Student: The target is a C40 family peptidase from Mycobacteriales: MTRAAATVEPPPPPAPVQASAPPPEPTPAAGSPVGAAAVAAAKSQLGTPYVWGGAAPGGFDCSGLTSWAYRQAGLEIPRVAADQTVGRQVSYQELQPGDLVLWSGHAAMYAGDGMIIEAGSPVQMNPVRTENLGMTFRGFWRPTG

The starting minibinder is: EDWDDLSEEELEEVIELLKTENGISEEDARRVIKKAKERGFQASVKELPFEFRHAFDYVARNR

In silico complex, binder last:
Amino acid sequence: MTRAAATVEPPPPPAPVQASAPPPEPTPAAGSPVGAAAVAAAKSQLGTPYVWGGAAPGGFDCSGLTSWAYRQAGLEIPRVAADQTVGRQVSYQELQPGDLVLWSGHAAMYAGDGMIIEAGSPVQMNPVRTENLGMTFRGFWRPTG
Amino acid sequence: EDWDDLSEEELEEVIELLKTENGISEEDARRVIKKAKERGFQASVKELPFEFRHAFDYVARNR
């Protein structure tokens, strides 16, 4: 009796685990020059204190950092985190440097290698996450489209 | 002082700061505060969104 398993058995149905397991790192990709420039600008501000309403070197709030960083890269995005859902929404696996990670009241920027950069206290890098203690997650957004 | 010691009036001040300074919706602000109270202040401090930590610290320091 010959084996026929390679041609007869369909693959098991996909069982995507989207939010409950530690995600693998996103697929490496270079991203756009604008996104990369925004990340470089944000990284130049590591250590800067959190300041409500801050949007310039010396002090940033969450969306002040992201909007300032993109302005250095030549692209205007809205000032308020709730409005930064612009361009194209991307999946976790599609994340590229410069993509925004957005909640209803917080904004961060994907910096590559599974890390985000954000205006905490101080501007700092952390592993990418979607949880923010009950703040509504608004998705991952690529301002350049 | 921790969140459990803040009066209801002080919690409303936190909510007002978050709305005016960060643009956070009242619904989201109250949801985060509710989750933090359910977990206990010490357990939730490091999980608090940065915006909330600043608001609570401000109100507590100016009591």
């Amino acid at each position: 009796m010959t084996r026929a398993a390679a041609t007869v058995e369909p693959p098991p149905p996909p069982a995507p685990v989207q939010a409950s397991a530690p995600p693998p790192e996103p697929t490496p990709a270079a991203g756009s020059p604008v996104g990369a420039a925004a990340v470089a600008a944000a990284k130049s501000q590591l250590g800067t204190p959190y300041v409500w309403g801050g949007a310039a070197p010396g002090g940033f709030d969450c969306s002040g950092l992201t909007s300032w960083a993109y302005r250095q890269a030549g692209l205007e995005i809205p000032r308020v985190a709730a409005d930064q859902t612009v361009g194209r929404q991307v999946s976790y696996q599609e994340l590229q440097p410069g993509d925004l990670v957005l909640w209803s009241g917080h904004a961060a920027m994907y910096a590559g290698d599974g890390m985000i950069i954000e205006a905490g206290s101080p501007v700092q890098m952390n592993p990418v996450r979607t949880e923010n203690l009950g703040m509504t997650f608004r998705g991952f957004w690529r301002p350049t489209g | 002082e921790d969140w459990d010691d803040l009066s209801e009036e002080e919690l409303e001040e936190v909510i007002e700061l978050l709305k005016t300074e960060n643009g956070i919706s009242e619904e989201d602000a109250r949801r985060v505060i509710k989750k933090a109270k359910e977990r206990g202040f010490q357990a939730s401090v490091k999980e608090l969104p940065f915006e909330f930590r600043h608001a609570f610290d401000y109100v507590a320091r100016n009591r």

Tutor: Every structure and outcome here is a computed prediction, with no experiment to confirm it.

Student: What's the binder mutation N22Y likely to do to binding?

Tutor: Likely diminish it, and by a lot. In the parent, the best design so far, Asn22 on helix 1 hydrogen-bonds to the target's Tyr50. With tyrosine there, the binder can't be placed reliably on the target. A bulky ring probably can't fit where the short amide makes its bond.

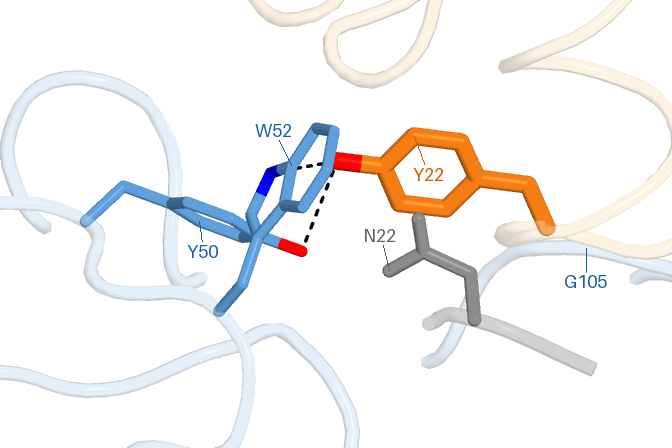
N22Y beside target Tyr50, Trp52 and Gly105, with the old side chain gray, the new one orange and target residues blue. Here and below, any dashes link polar atoms that lie close in one sampled model; the discussion ignores those that don't recur across predictions.

Student: Does E51Y impair binding to the target?

Tutor: Yes, predicted binding is badly impaired. The binder's Glu51, on helix 4, lies against target His106 and hydrogen-bonds to it, while the mutant has no dependable bound arrangement. A carboxylate is a good partner for histidine, and a large, neutral phenol seems a poor substitute.

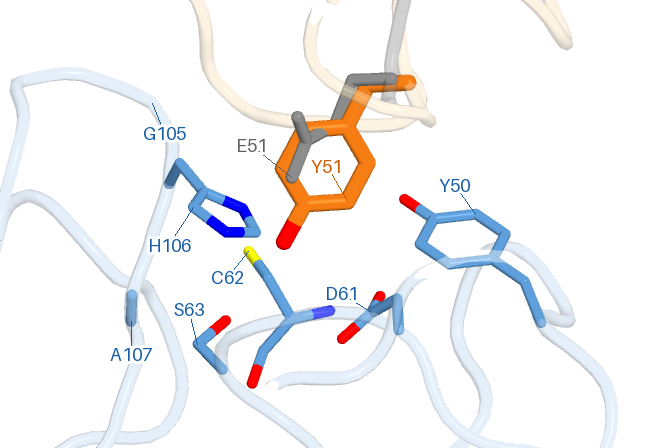
E51Y overlaid on the parent's pose, near target Tyr50, Asp61, Cys62 and His106.

Student: L18A: keep or toss, binding-wise?

Tutor: Keep; modelled binding improves greatly, and this becomes the parent. Neither leucine nor alanine at this helix 1 position makes lasting contact with the target. Elsewhere, binder Asn22 gains a hydrogen bond to target Trp52, while binder Val32 and Ala55 lose their contacts with target Met135 and Trp52, respectively. The smaller side chain may let helix 1 settle differently, though that is an inference.

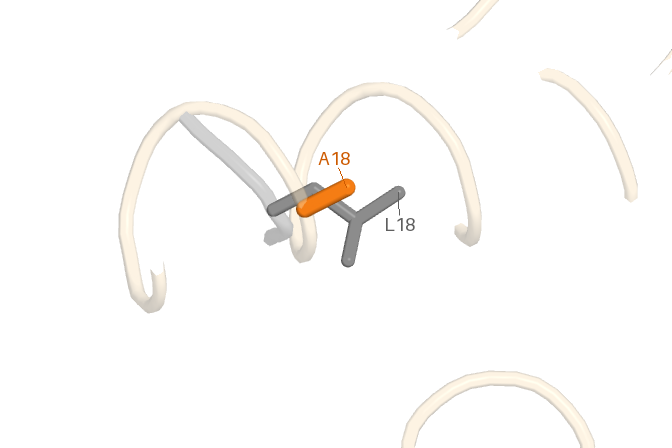
L18A on the binder, with no target residue close enough to show.

Student: What's G23E+F56M+A60L likely to do?

Tutor: Likely enhance binding, so all three join L18A in the parent. Gly23, in a binder loop, only grazes target Ser104, whereas Glu23 rests against target Val80, presumably using the nonpolar part of its side chain. Positions 56 and 60 on helix 4 have no consistent contact before or after. The new packing is a plausible contributor, but this round can't assign credit to any one mutation.

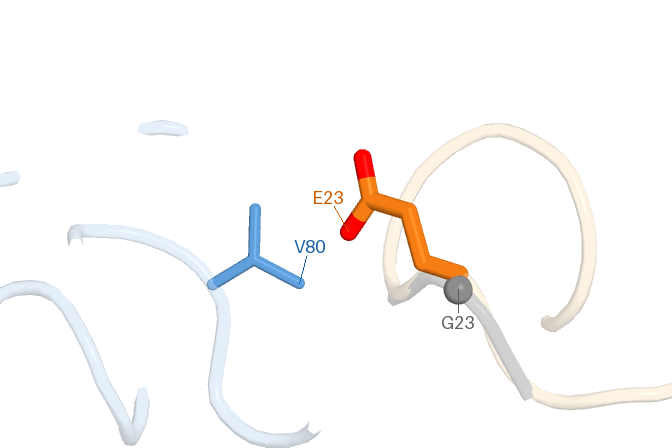
G23E with the target's Val80.

Student: Does E21K+K37R+K46D impair binding?

Tutor: No; predicted binding is left about as it was, and the parent stays. On helix 1, Lys21 leans on target Trp52 just as Glu21 does. Position 37 on helix 2 and position 46 on helix 3 don't engage the target steadily in either version.

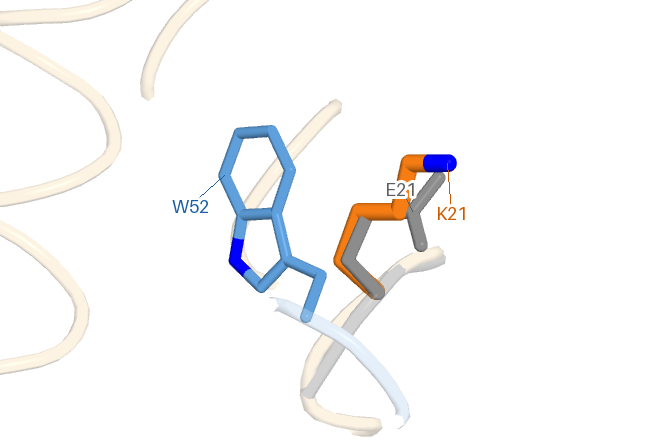
E21K with the target's Trp52.

Student: And E21K alone: keep or toss?

Tutor: Either. Computed binding is essentially unaffected, and the parent retains Glu21. Both side chains lie against target Trp52 despite their opposite charges. That suggests the ring uses the methylene groups they share and cares little about the charge at the tip.

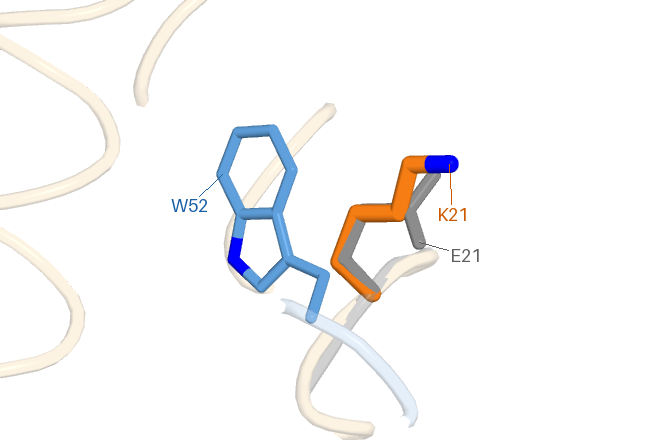
The single mutation E21K next to target Trp52.

Student: What's H54R likely to do to binding?

Tutor: Likely weaken it sharply. The binder's His54, on helix 4, nestles against target Tyr50 and Trp52, and with arginine no convincing complex emerges. Arginine can stack on aromatic rings in other settings, but this spot appears to suit a compact ring better than a long, charged chain.

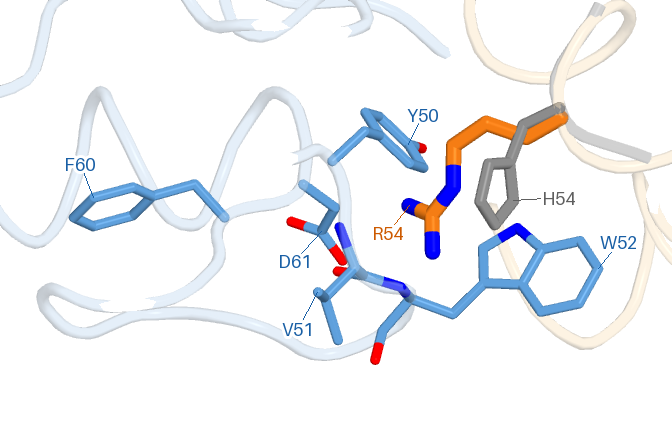
H54R overlaid on the parent's pose, among target Tyr50, Val51, Trp52, Phe60 and Asp61.

Student: Does L17V+D28F+P49L impair binding?

Tutor: Yes, it's expected to suffer severely. In the parent, Leu17 on helix 1 touches target Trp52. Asp28 on helix 2 hydrogen-bonds to target Ser104 and Thr136, including the latter's backbone, and the loop residue Pro49 sits against target Asn132, Leu133 and Met135. The mutant's placement is too uncertain to read contacts from. Valine has less reach, phenylalanine can't make those hydrogen bonds, and leucine lacks proline's rigidity, so any of them could be responsible.

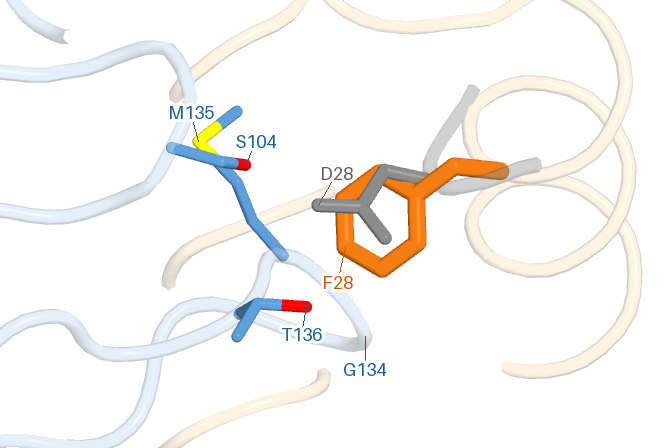
D28F overlaid on the parent's pose, with target Ser104, Gly134, Met135 and Thr136.

Student: D28Q: keep or toss?

Tutor: Toss; predicted binding gets much worse. Yet Gln28 preserves the hydrogen bonds to target Ser104 and Thr136, backbone included, and adds packing against Ser104. Nearby, binder Val32 loses touch with target Met135. The longer side chain might nudge helix 2, but the contacts don't really explain so large a drop.

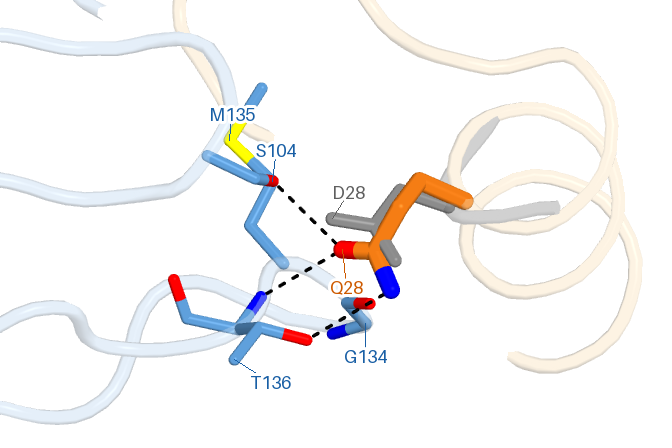
D28Q with target Ser104, Gly134, Met135 and Thr136.

Student: What's the likely effect of V32F?

Tutor: Likely a large loss of binding. Val32 on the binder's helix 2 fits against target Gly134 and Met135, and the phenylalanine version finds no trustworthy position. Packing against glycine means approaching the target's backbone closely, which probably leaves too little room for an aromatic ring.

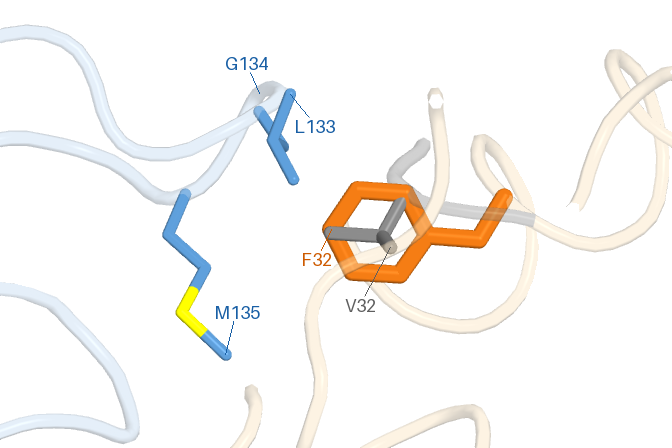
V32F beside target Leu133, Gly134 and Met135.

Student: Does D2N+K37R+S44A impair binding?

Tutor: No; modelled binding stays roughly level, so these aren't carried forward. Position 2 in the binder's opening loop, 37 on helix 2 and 44 on helix 3 make no persistent target contact before or after, which fits the lack of effect.

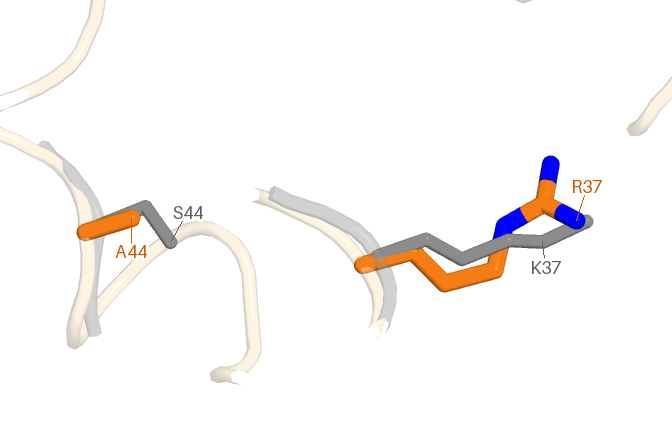
S44A and K37R on the binder, with no target residue near enough to show.

Student: L17W+P49Y+F50Q: keep or toss, binding-wise?

Tutor: Toss; expected binding falls steeply. The parent's Leu17 meets target Trp52, its Pro49 meets target Asn132, Leu133 and Met135, and its Phe50, on helix 4, covers target Glu118, Gly120 and Gln124. The mutant has no clear binding mode. Added bulk at 17 and 49 may crowd the interface, and glutamine gives up a broad nonpolar face, but those effects can't be separated here.

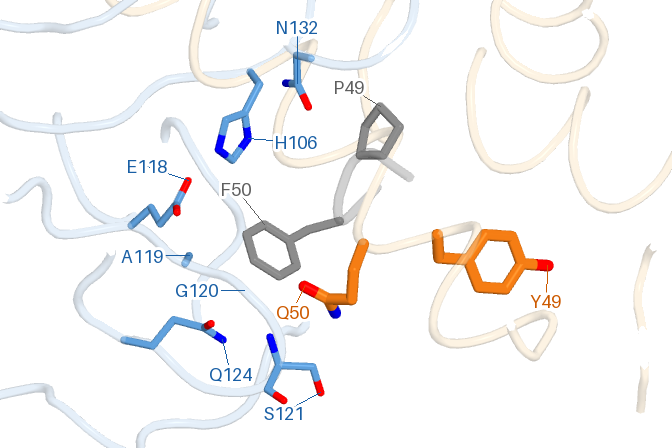
F50Q and P49Y overlaid on the parent's pose, near target His106, Glu118, Gly120, Gln124 and Asn132.

Student: What's E51M likely to do to binding?

Tutor: Likely diminish it greatly. Binder Glu51 both touches and hydrogen-bonds to target His106, and with methionine the complex is no longer well defined. Methionine is flexible and close to glutamate in size, so bulk alone is unlikely to explain the trouble at this position. Like tyrosine, it lacks the carboxylate.

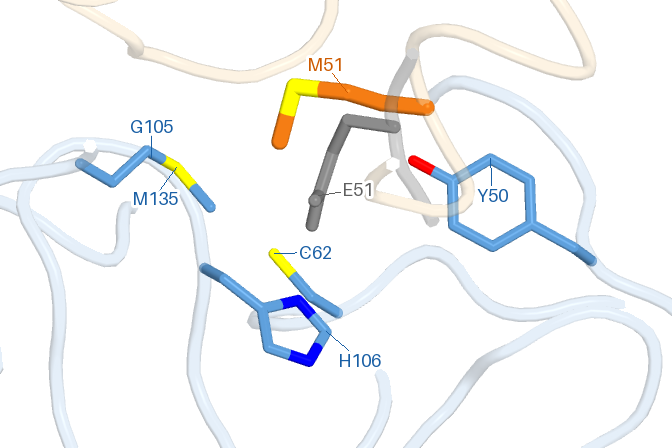
E51M with target Tyr50, Cys62, Gly105, His106 and Met135.

Student: Does W3Y+D28T+V45K impair binding?

Tutor: No, it improves predicted binding, and all three enter the parent. Thr28 gives up aspartate's hydrogen bonds to target Ser104 and Thr136 and rests against target Met135, which binder Val32 stops touching. Position 3 in the opening loop and position 45 on helix 3 have no stable target contact either way. Threonine's small size and methyl group may suit the methionine, though the gain could come from the other mutations. At least in this combination, the hydrogen bonds from position 28 are dispensable.

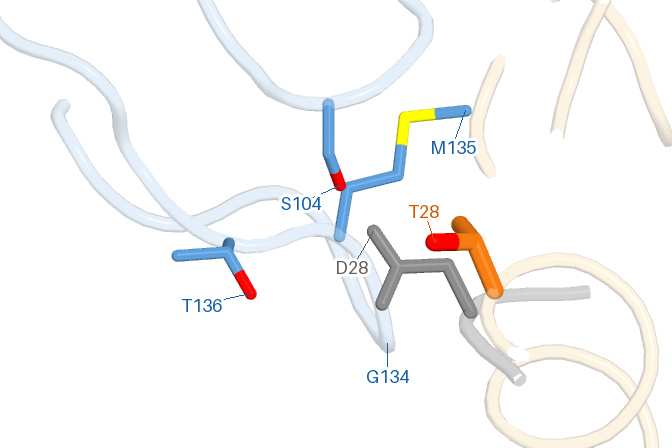
D28T with target Ser104, Gly134, Met135 and Thr136.

Student: E51H: keep or toss?

Tutor: Toss; computed binding worsens a great deal. His51 still touches target His106, and it adds contact with target Cys62 and a hydrogen bond to the backbone of target Gly105. But the hydrogen bond to His106 disappears, as does the one from binder Asn22 to target Trp52. The new contacts apparently can't make up for the loss of glutamate's pairing with His106.

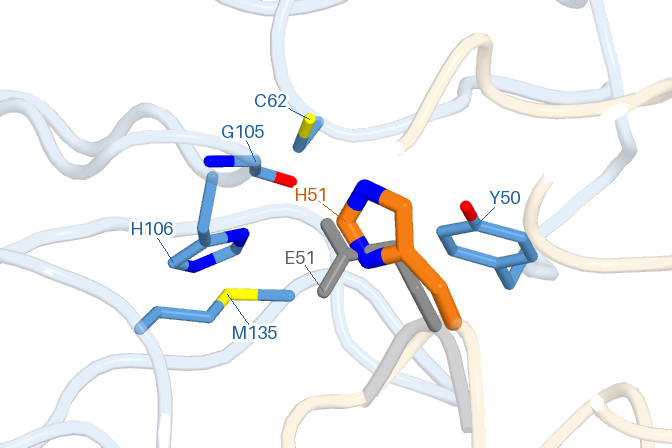
E51H among target Tyr50, Cys62, Gly105, His106 and Met135.

Student: What's T28N+V32M+E51Q likely to do?

Tutor: Likely reduce binding drastically. In the parent, Thr28 contacts target Met135, Val32 contacts target Gly134, and Glu51 bonds to target His106. The mutant can't be positioned with any certainty. Glutamine keeps glutamate's shape without its charge, so the result fits a need for the carboxylate. It doesn't establish that, because asparagine also removes threonine's methyl group and methionine adds length at a seemingly tight spot.

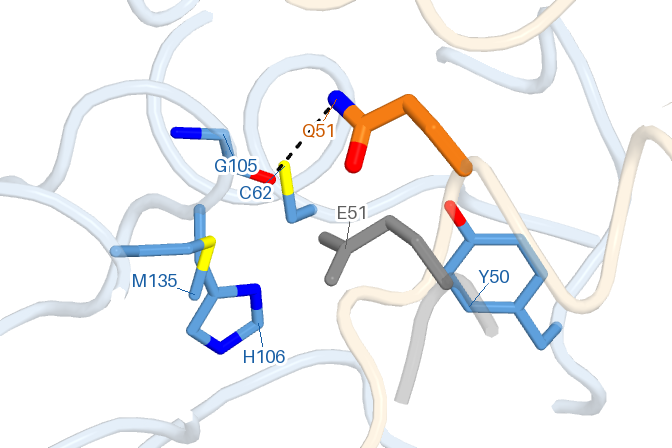
E51Q with target Tyr50, Cys62, Gly105, His106 and Met135.

Student: Which design comes out best overall?

Tutor: The one carrying W3Y+L18A+G23E+D28T+V45K+F56M+A60L. Its predicted binding is far better than the starting design's, and its interface is modelled with confidence. Its sequence is: EDYDDLSEEELEEVIELAKTENEISEETARRVIKKAKERGFQASKKELPFEFRHAMDYVLRNR

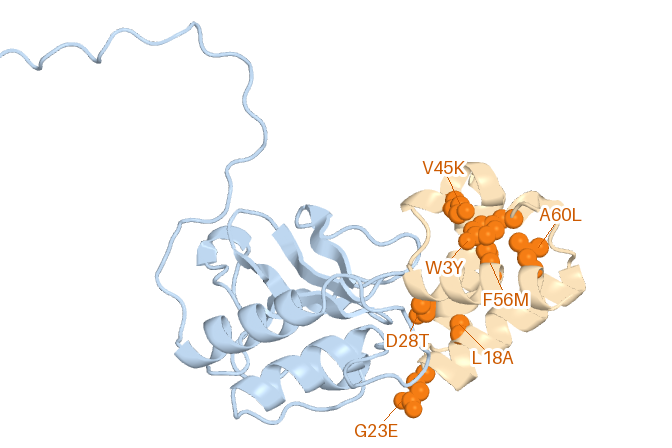
The whole final complex, with the target pale blue, the binder pale orange and side chains that differ from the start as orange spheres.

Student: So what does this target want from a binder?

Tutor: The predictions most clearly favor glutamate at binder position 51, hydrogen-bonded to target His106. Around the target's Tyr50 and Trp52, they favor the short amide of Asn22 and the compact ring of His54. Binder Leu17, Glu21 and Tyr58 also surround Trp52, and lysine serves about as well at 21.

Along the target loop from Asn132 to Thr136, the favored design places compact side chains, Thr28, Val32 and Pro49, supported by Lys35, Arg39, Phe52 and the hydrogen bonds of Arg31. Binder Phe50 lays an aromatic face over target Glu118, Gly120 and Gln124, while binder Glu23 and Ile24 meet target Val80 and Gly105, respectively. Of these binder positions, only 28 and 32 are ever changed alone, so the others' needs are less certain. Away from direct contact, alanine is strongly preferred to leucine at 18.

The predictions argue against replacing Glu51, putting large rings at 22 or 32, using arginine at 54, or lengthening Asp28 to glutamine, even with its hydrogen bonds preserved.